Mutating a nanobody against an archaeal thioredoxin-like protein

The target is a thioredoxin-like fold domain-containing protein from Archaea: MNVTFFKSKDCPQCPRAQQVLEETIEELGADISVRYVDISTQDGRIEALNSMVMNTPSLVVEEEVYGKDYLLDKSRLKEILAV

The starting nanobody, numbered sequentially along its chain, is: QVQLVETGGGLVQAGGSLRLSCVASGGVSSIIMMGWFRQAPGKERDFVAGILRRSGTTYYQDSVKGRFTISRDNAKNTVYLQMNSLKPEDTAVYYCKARSLKNPLHDHPVAVWGRGTLVTVSS

Backbone model:
Amino acid sequence: MNVTFFKSKDCPQCPRAQQVLEETIEELGADISVRYVDISTQDGRIEALNSMVMNTPSLVVEEEVYGKDYLLDKSRLKEILAV
Amino acid sequence: QVQLVETGGGLVQAGGSLRLSCVASGGVSSIIMMGWFRQAPGKERDFVAGILRRSGTTYYQDSVKGRFTISRDNAKNTVYLQMNSLKPEDTAVYYCKARSLKNPLHDHPVAVWGRGTLVTVSS
């Protein structure tokens, strides 16, 4: 399973969201590959526009965008990552 | 359930103009952003322009800035793409896309796509 995590330089909640994501993947024992995109970069901004991602932190799973309400809640993250 | 219908595609000479329309129907109050994507033959679908429903903030792919303008009419639940100074490289199927909340109690946006409208720019 491949997912994309969008972050930015001025994102106070991005470090915690990334930690929760990585802990959740480890707890699931799932073969999940995370690609990290920094929207503060030119290439990262292009990728964010292609996914219609306007806010960070965001996680894209199969074209669906999940914001901080999911990324700061392990229970909700497990629901979307448990395929 | 949101539905999107695109119109306005066609054949146009290089340097010409076209205006695309996308009319949304169904649960339109759940829409948070609308935009246009395009897919040229043999290529992936790429973002062209987008507009936020509430603020009206616009976003453009760099290659279309200054030539394309996205706008909206909230009363008609419609977004427009005005395409000026068209080039053969703009030839593609243009798709309308919306980000919509599936359930207002869960902040879980879903993608909704139109069927597309063909734009052909001859040299």

Plausible as they may seem, all structures and binding effects here are computed, not measured.

The starting binder has no reliable pose, so K97 and A111 in its CDR3 have no known partners. What's the binding verdict on K97->Y with A111->N?

Result: Unfavorable, with weaker binding predicted. The mutant has no reliable pose either, and comparisons between such designs are tentative. The starting sequence remains the current lead.

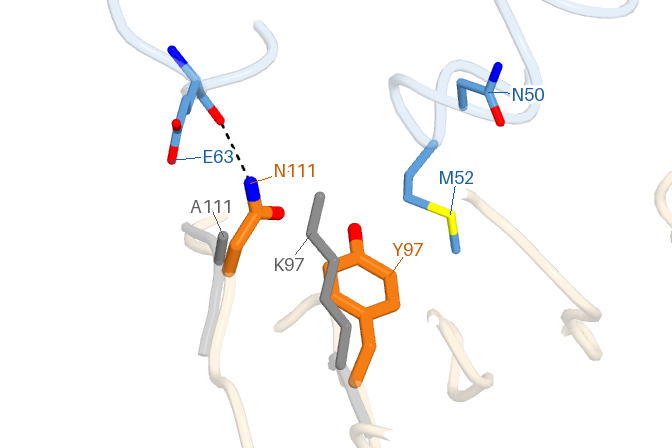
K97->Y and A111->N near target N50, M52 and E63, with old side chains gray, new ones orange and target residues blue. Throughout, dashed lines are the polar contacts of just the one model drawn; some don't hold up in repeat predictions, and the text doesn't count them.

M33 in CDR1 is likewise unplaced. What do M33->L and K97->H do to the interaction?

Result: They are predicted to loosen it. The binder still finds no convincing position, so no contact explains the decline.

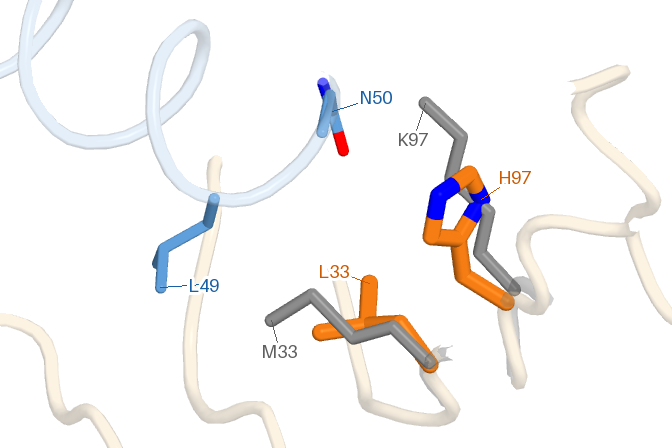
M33->L and K97->H near target L49 and N50, with the old binder laid onto the new pose.

M34 and G35 in CDR1 and R99 in CDR3 have no established contacts. Do M34->W, G35->E and R99->V make a better binder?

Result: No, a worse one in the prediction, again without a trustworthy pose. Position 34 usually faces a nanobody's core, where tryptophan might be crowded.

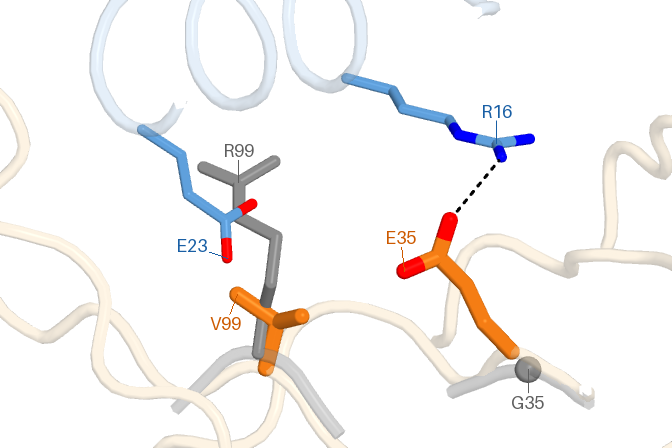
R99->V and G35->E near target R16 and E23, with the old binder laid onto the new pose.

L52 in CDR2, like R99, has no assigned partner. What's the verdict on L52->F with R99->D?

Result: Unfavorable, as computed binding is weaker. Adding an aromatic ring and reversing a charge leave the pose unresolved.

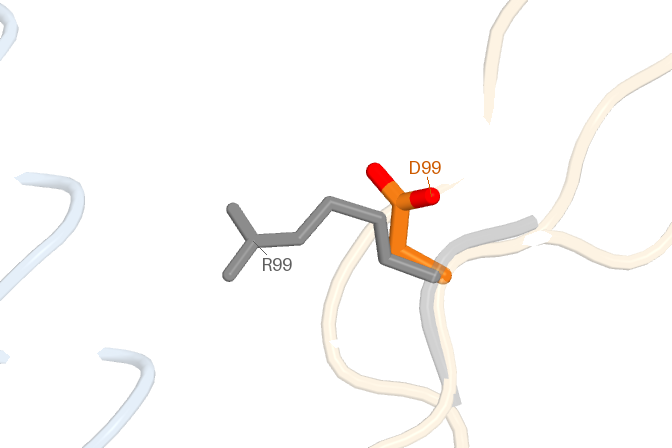
R99->D, with the old binder laid onto the new pose and no target residue close enough to draw.

How do G35->K and R99->K, at two sites still without defined contacts, affect the interaction?

Result: The modelled interaction loosens. The two lysines bring no dependable pose, and the cause is unclear.

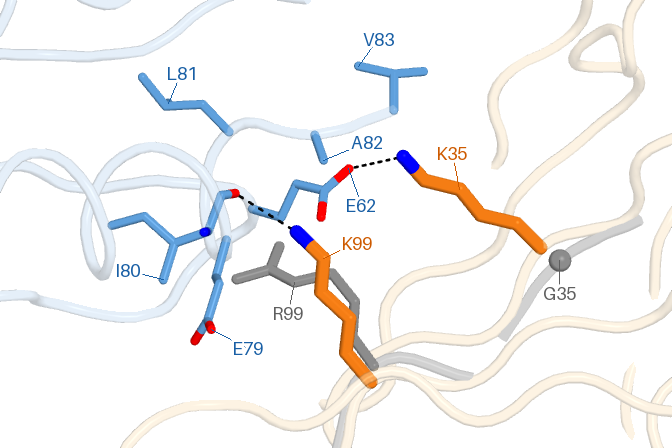
R99->K and G35->K near target E62 and E79 through V83, with the old binder laid onto the new pose.

Neither L52 nor D107 in CDR3 can yet be placed against the target. Do L52->Y and D107->S improve the binder?

Result: No, it is predicted to be worse. Its placement stays uncertain, so neither mutation can be singled out.

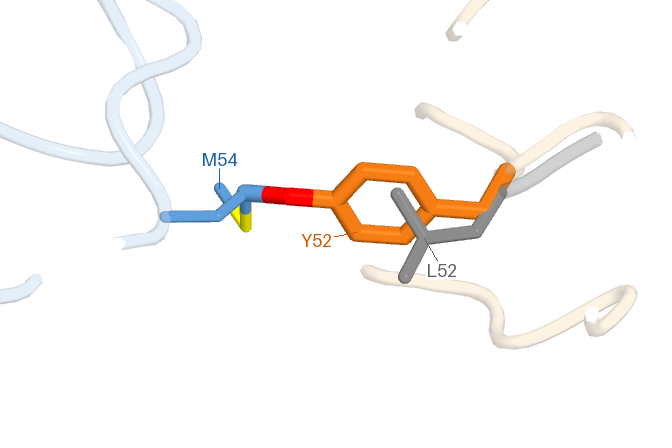
L52->Y near target M54.

H108, next to D107, also has no known partner. What's the verdict on D107->Y with H108->F?

Result: Unfavorable, with weaker binding expected. Two aromatic rings offer more surface to bury, but no credible interface emerges.

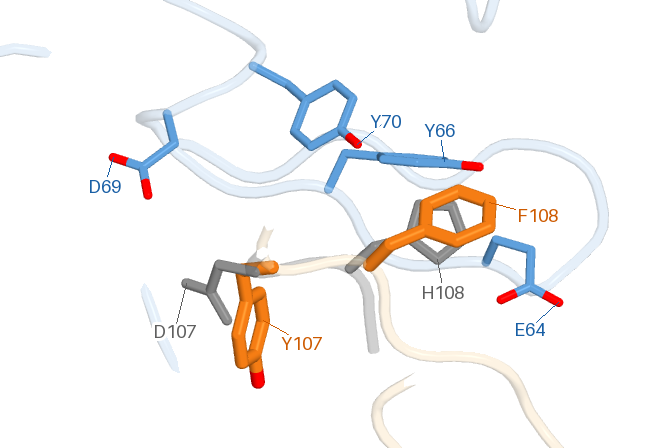
H108->F and D107->Y near target E64, Y66, D69 and Y70.

What do G35->N and A111->F, both at sites without established contacts, do to the interaction?

Result: They loosen it in the model, with no firm pose to show why. The current lead is still unmutated.

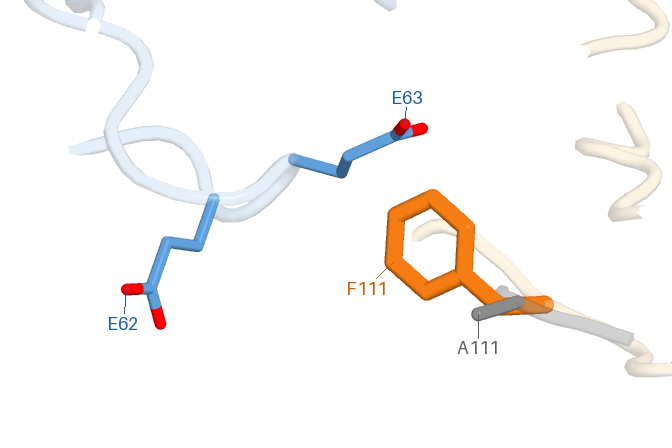
A111->F near target E62 and E63, with the old binder laid onto the new pose.

R99 and A111 are both in CDR3, with partners unknown. Do R99->L and A111->P make a better binder?

Result: Yes, predicted binding improves, and a credible pose appears. L99 rests against target M52, while P111 grazes target E63. Leucine plausibly suits the greasy methionine better than arginine does, and proline may steady the loop, though their contributions cannot be separated. This mutant becomes the current lead.

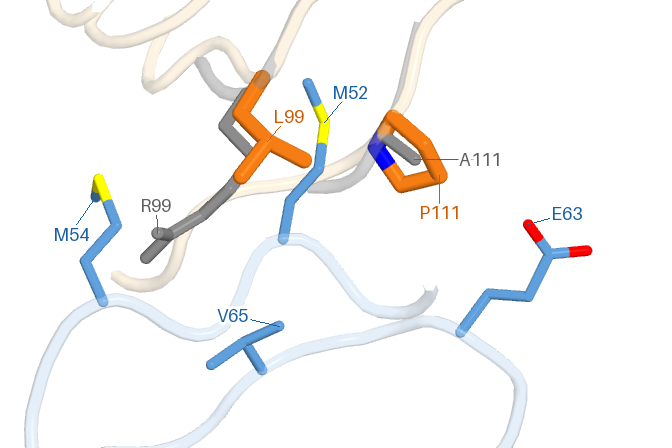
R99->L and A111->P near target M52, M54, E63 and V65.

In the current lead, I32 in CDR1 makes no lasting target contact, and V110 in CDR3 just brushes target E64. What's the verdict on I32->L with V110->G?

Result: Unfavorable, with weaker predicted binding, so both are dropped. The pose becomes uncertain again. Glycine may make this stretch too flexible, although the change at 32 could also matter.

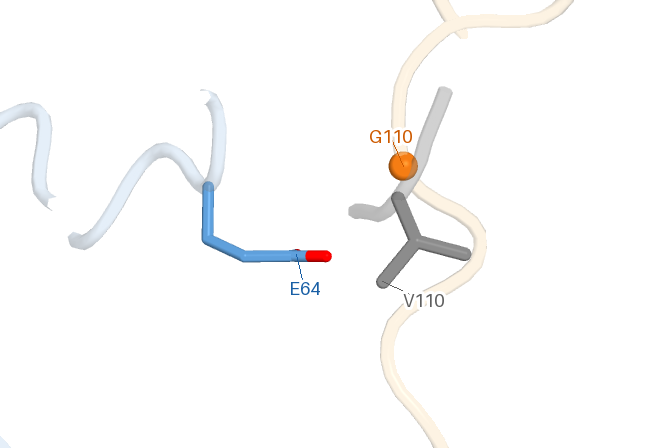
V110->G near target E64.

Binder M33 lies against target M52 and M54, and binder L52 skims M54. Binder D107 packs against and hydrogen-bonds to target Y70, and forms a salt bridge with target R76. How do M33->Y, L52->M and D107->F affect the interaction?

Result: They are predicted to loosen it greatly, and none is kept. No reliable pose survives. Phenylalanine cannot reproduce the aspartate's polar bonds, and tyrosine may be too bulky at 33.

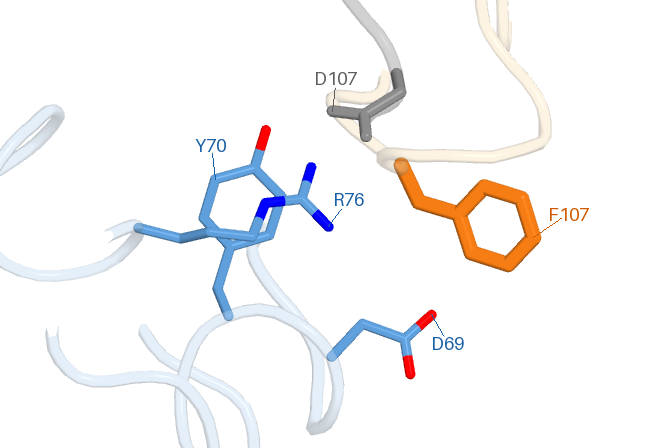
D107->F near target D69, Y70 and R76, with the mutant laid onto the earlier design's pose.

M33 still meets the two target methionines, while P109 in CDR3 only lightly touches target E64 and V65. Do M33->I and P109->Y improve the binder?

Result: Yes, greatly, according to the prediction, and this becomes the current lead. I33 keeps both methionine contacts. Y109 packs against V65 in a target strand, and their backbones form a hydrogen bond. Proline has no backbone NH to donate, so replacing it may let the loop pair with that strand.

Elsewhere, binder D62 gains a salt bridge with target R45. Binder H106 now packs against target Y70 and hydrogen-bonds to target R76, while D107 loses its Y70 packing and R76 salt bridge. The gain belongs to the two mutations together.

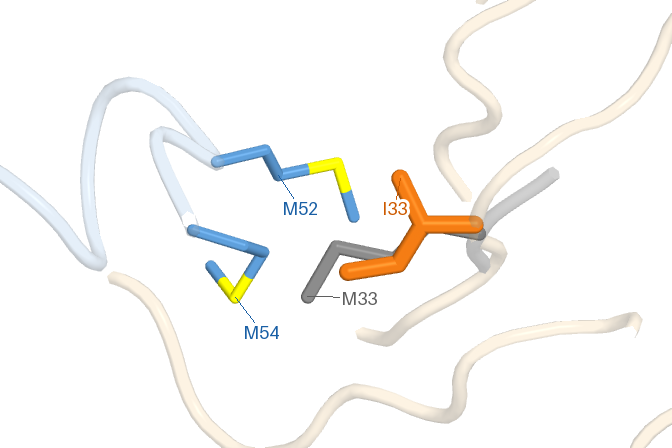
M33->I near target M52 and M54.

Binder I32 has no steady partner, H106 contacts target Y70 and R76, and Y109 pairs with target V65. What's the verdict on I32->V, H106->T and Y109->L?

Result: Favorable, with stronger binding predicted, and all three enter the current lead. V32 still makes no steady contact, and T106 keeps Y70 but gives up R76. L109 preserves the packing and backbone bond with V65, suggesting that an aromatic ring is unnecessary there. The contacts do not explain the gain itself.

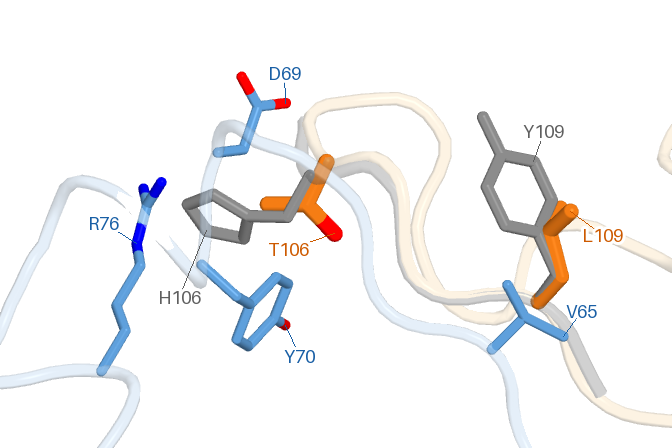
H106->T and Y109->L near target V65, D69, Y70 and R76.

Binder G35 grazes target M52, and P111 rests on target E63. Binder D107 now hydrogen-bonds to the backbone of target G67, K68 and D69, despite lying near D69's like charge. What do G35->P, D107->N and P111->I do to the interaction?

Result: The computed interaction loosens sharply, so the current lead stands. The pose is no longer dependable. Asparagine removes the repulsion but may accept backbone hydrogen bonds less well, and proline at 35 could distort the binder's own strand.

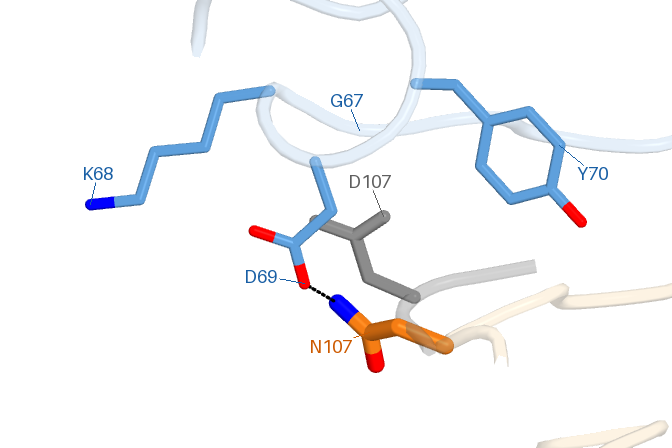
D107->N near target G67, K68, D69 and Y70.

Binder L52 makes slight contact with target M54, and L99 packs against target M52. Do L52->Y and L99->V make a better binder?

Result: No, a much worse one by prediction, and both are discarded. Yet Y52 packs against M54 and V99 still reaches M52, so the contacts offer little explanation. The shorter valine may fit less snugly, or tyrosine may crowd its neighbors.

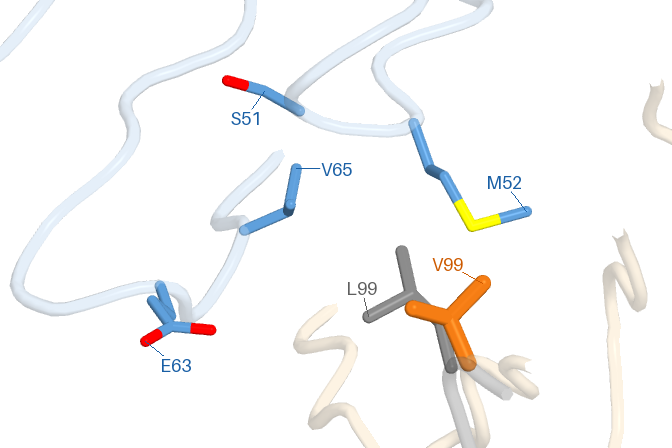
L99->V near target S51, M52, E63 and V65.

Binder G35 and L99 both touch target M52. Binder H108 hydrogen-bonds to target E64 and Y66 and packs against both, as well as Y70. What's the verdict on G35->M, L99->V and H108->V?

Result: Strongly unfavorable, with far weaker binding expected and no trustworthy pose. The current lead is unchanged. Valine cannot make histidine's side-chain hydrogen bonds, and methionine may not fit in glycine's space. L99->V features in two large predicted losses, but never alone.

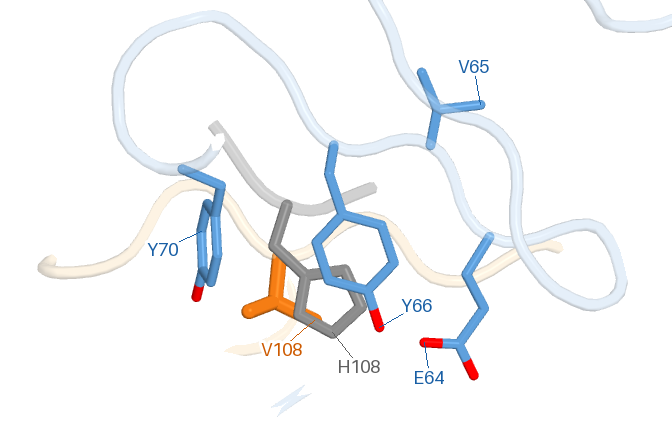
H108->V near target E64, V65, Y66 and Y70, with the mutant laid onto the earlier design's pose.

Binder I33 touches target M52 and M54, Y59 in CDR2 lies against target L49 and M54, and D107 holds the target backbone from G67 to D69. How do I33->N, Y59->I and D107->T affect the interaction?

Result: They are predicted to loosen it, and are not kept. N33 loses M54, while I59 retains both partners and binder L52 now packs against M54. T107 gains a hydrogen bond to D69 but, of the three target backbone positions, its side chain bonds only to G67. A polar residue beside the methionines and a thinner bond network are both plausible costs.

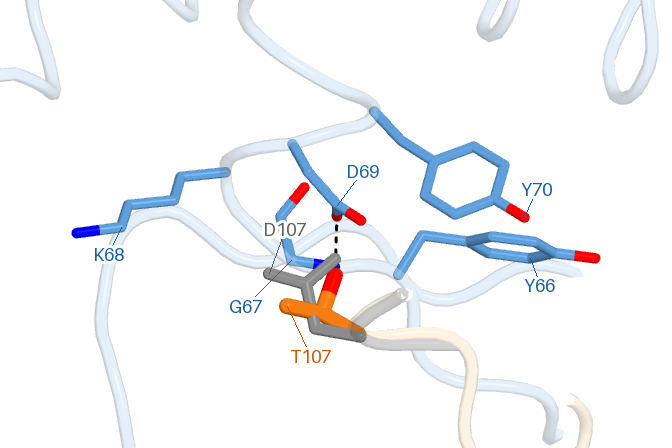
D107->T near target Y66, G67, K68, D69 and Y70.

The best design overall carries I32->V, M33->I, R99->L, H106->T, P109->L and A111->P. It has a confidently modelled interface and far better predicted binding than the start: QVQLVETGGGLVQAGGSLRLSCVASGGVSSIVIMGWFRQAPGKERDFVAGILRRSGTTYYQDSVKGRFTISRDNAKNTVYLQMNSLKPEDTAVYYCKALSLKNPLTDHLVPVWGRGTLVTVSS

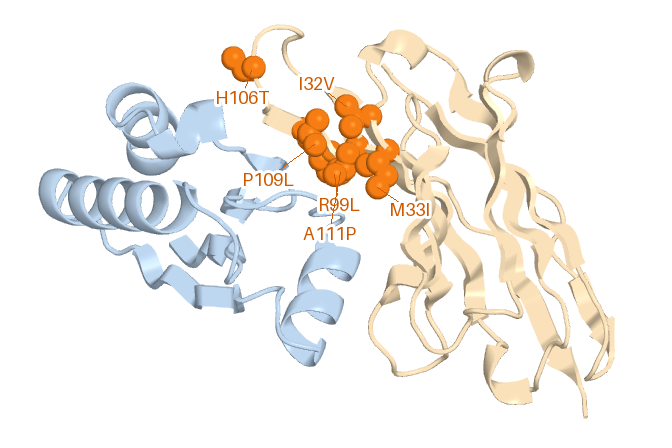
The whole final complex, with the target pale blue, the binder pale orange and side chains that differ from the start as orange spheres.

What does this target want? The predictions favor nonpolar cover for its L49, M52 and M54. Binder I33 and L99 supply medium-sized aliphatic side chains, joined by F37, F47, Y59 and the stem of K97. Nearby, binder D62 provides a negative partner for target R45.

They also favor a CDR3 that follows the target from E63 to Y70. Binder position 109 suits a non-proline residue, such as leucine, that can pack against target V65 and bond to its backbone. On one side, binder D107 accepts hydrogen bonds from the target backbone, H108 offers a polar ring to target E64 and Y66, and T106 rests on target Y70. On the other, binder V110 and P111 cover target E64 and E63, with binder W113 hydrogen-bonding to E63.

The predictions argue against replacing binder G35, D107 or H108, putting an aromatic ring at 52, shortening L99, placing tyrosine or asparagine at 33, or using glycine at 110. Every mutation was tested alongside others, so these cautions apply most firmly to the combinations tried.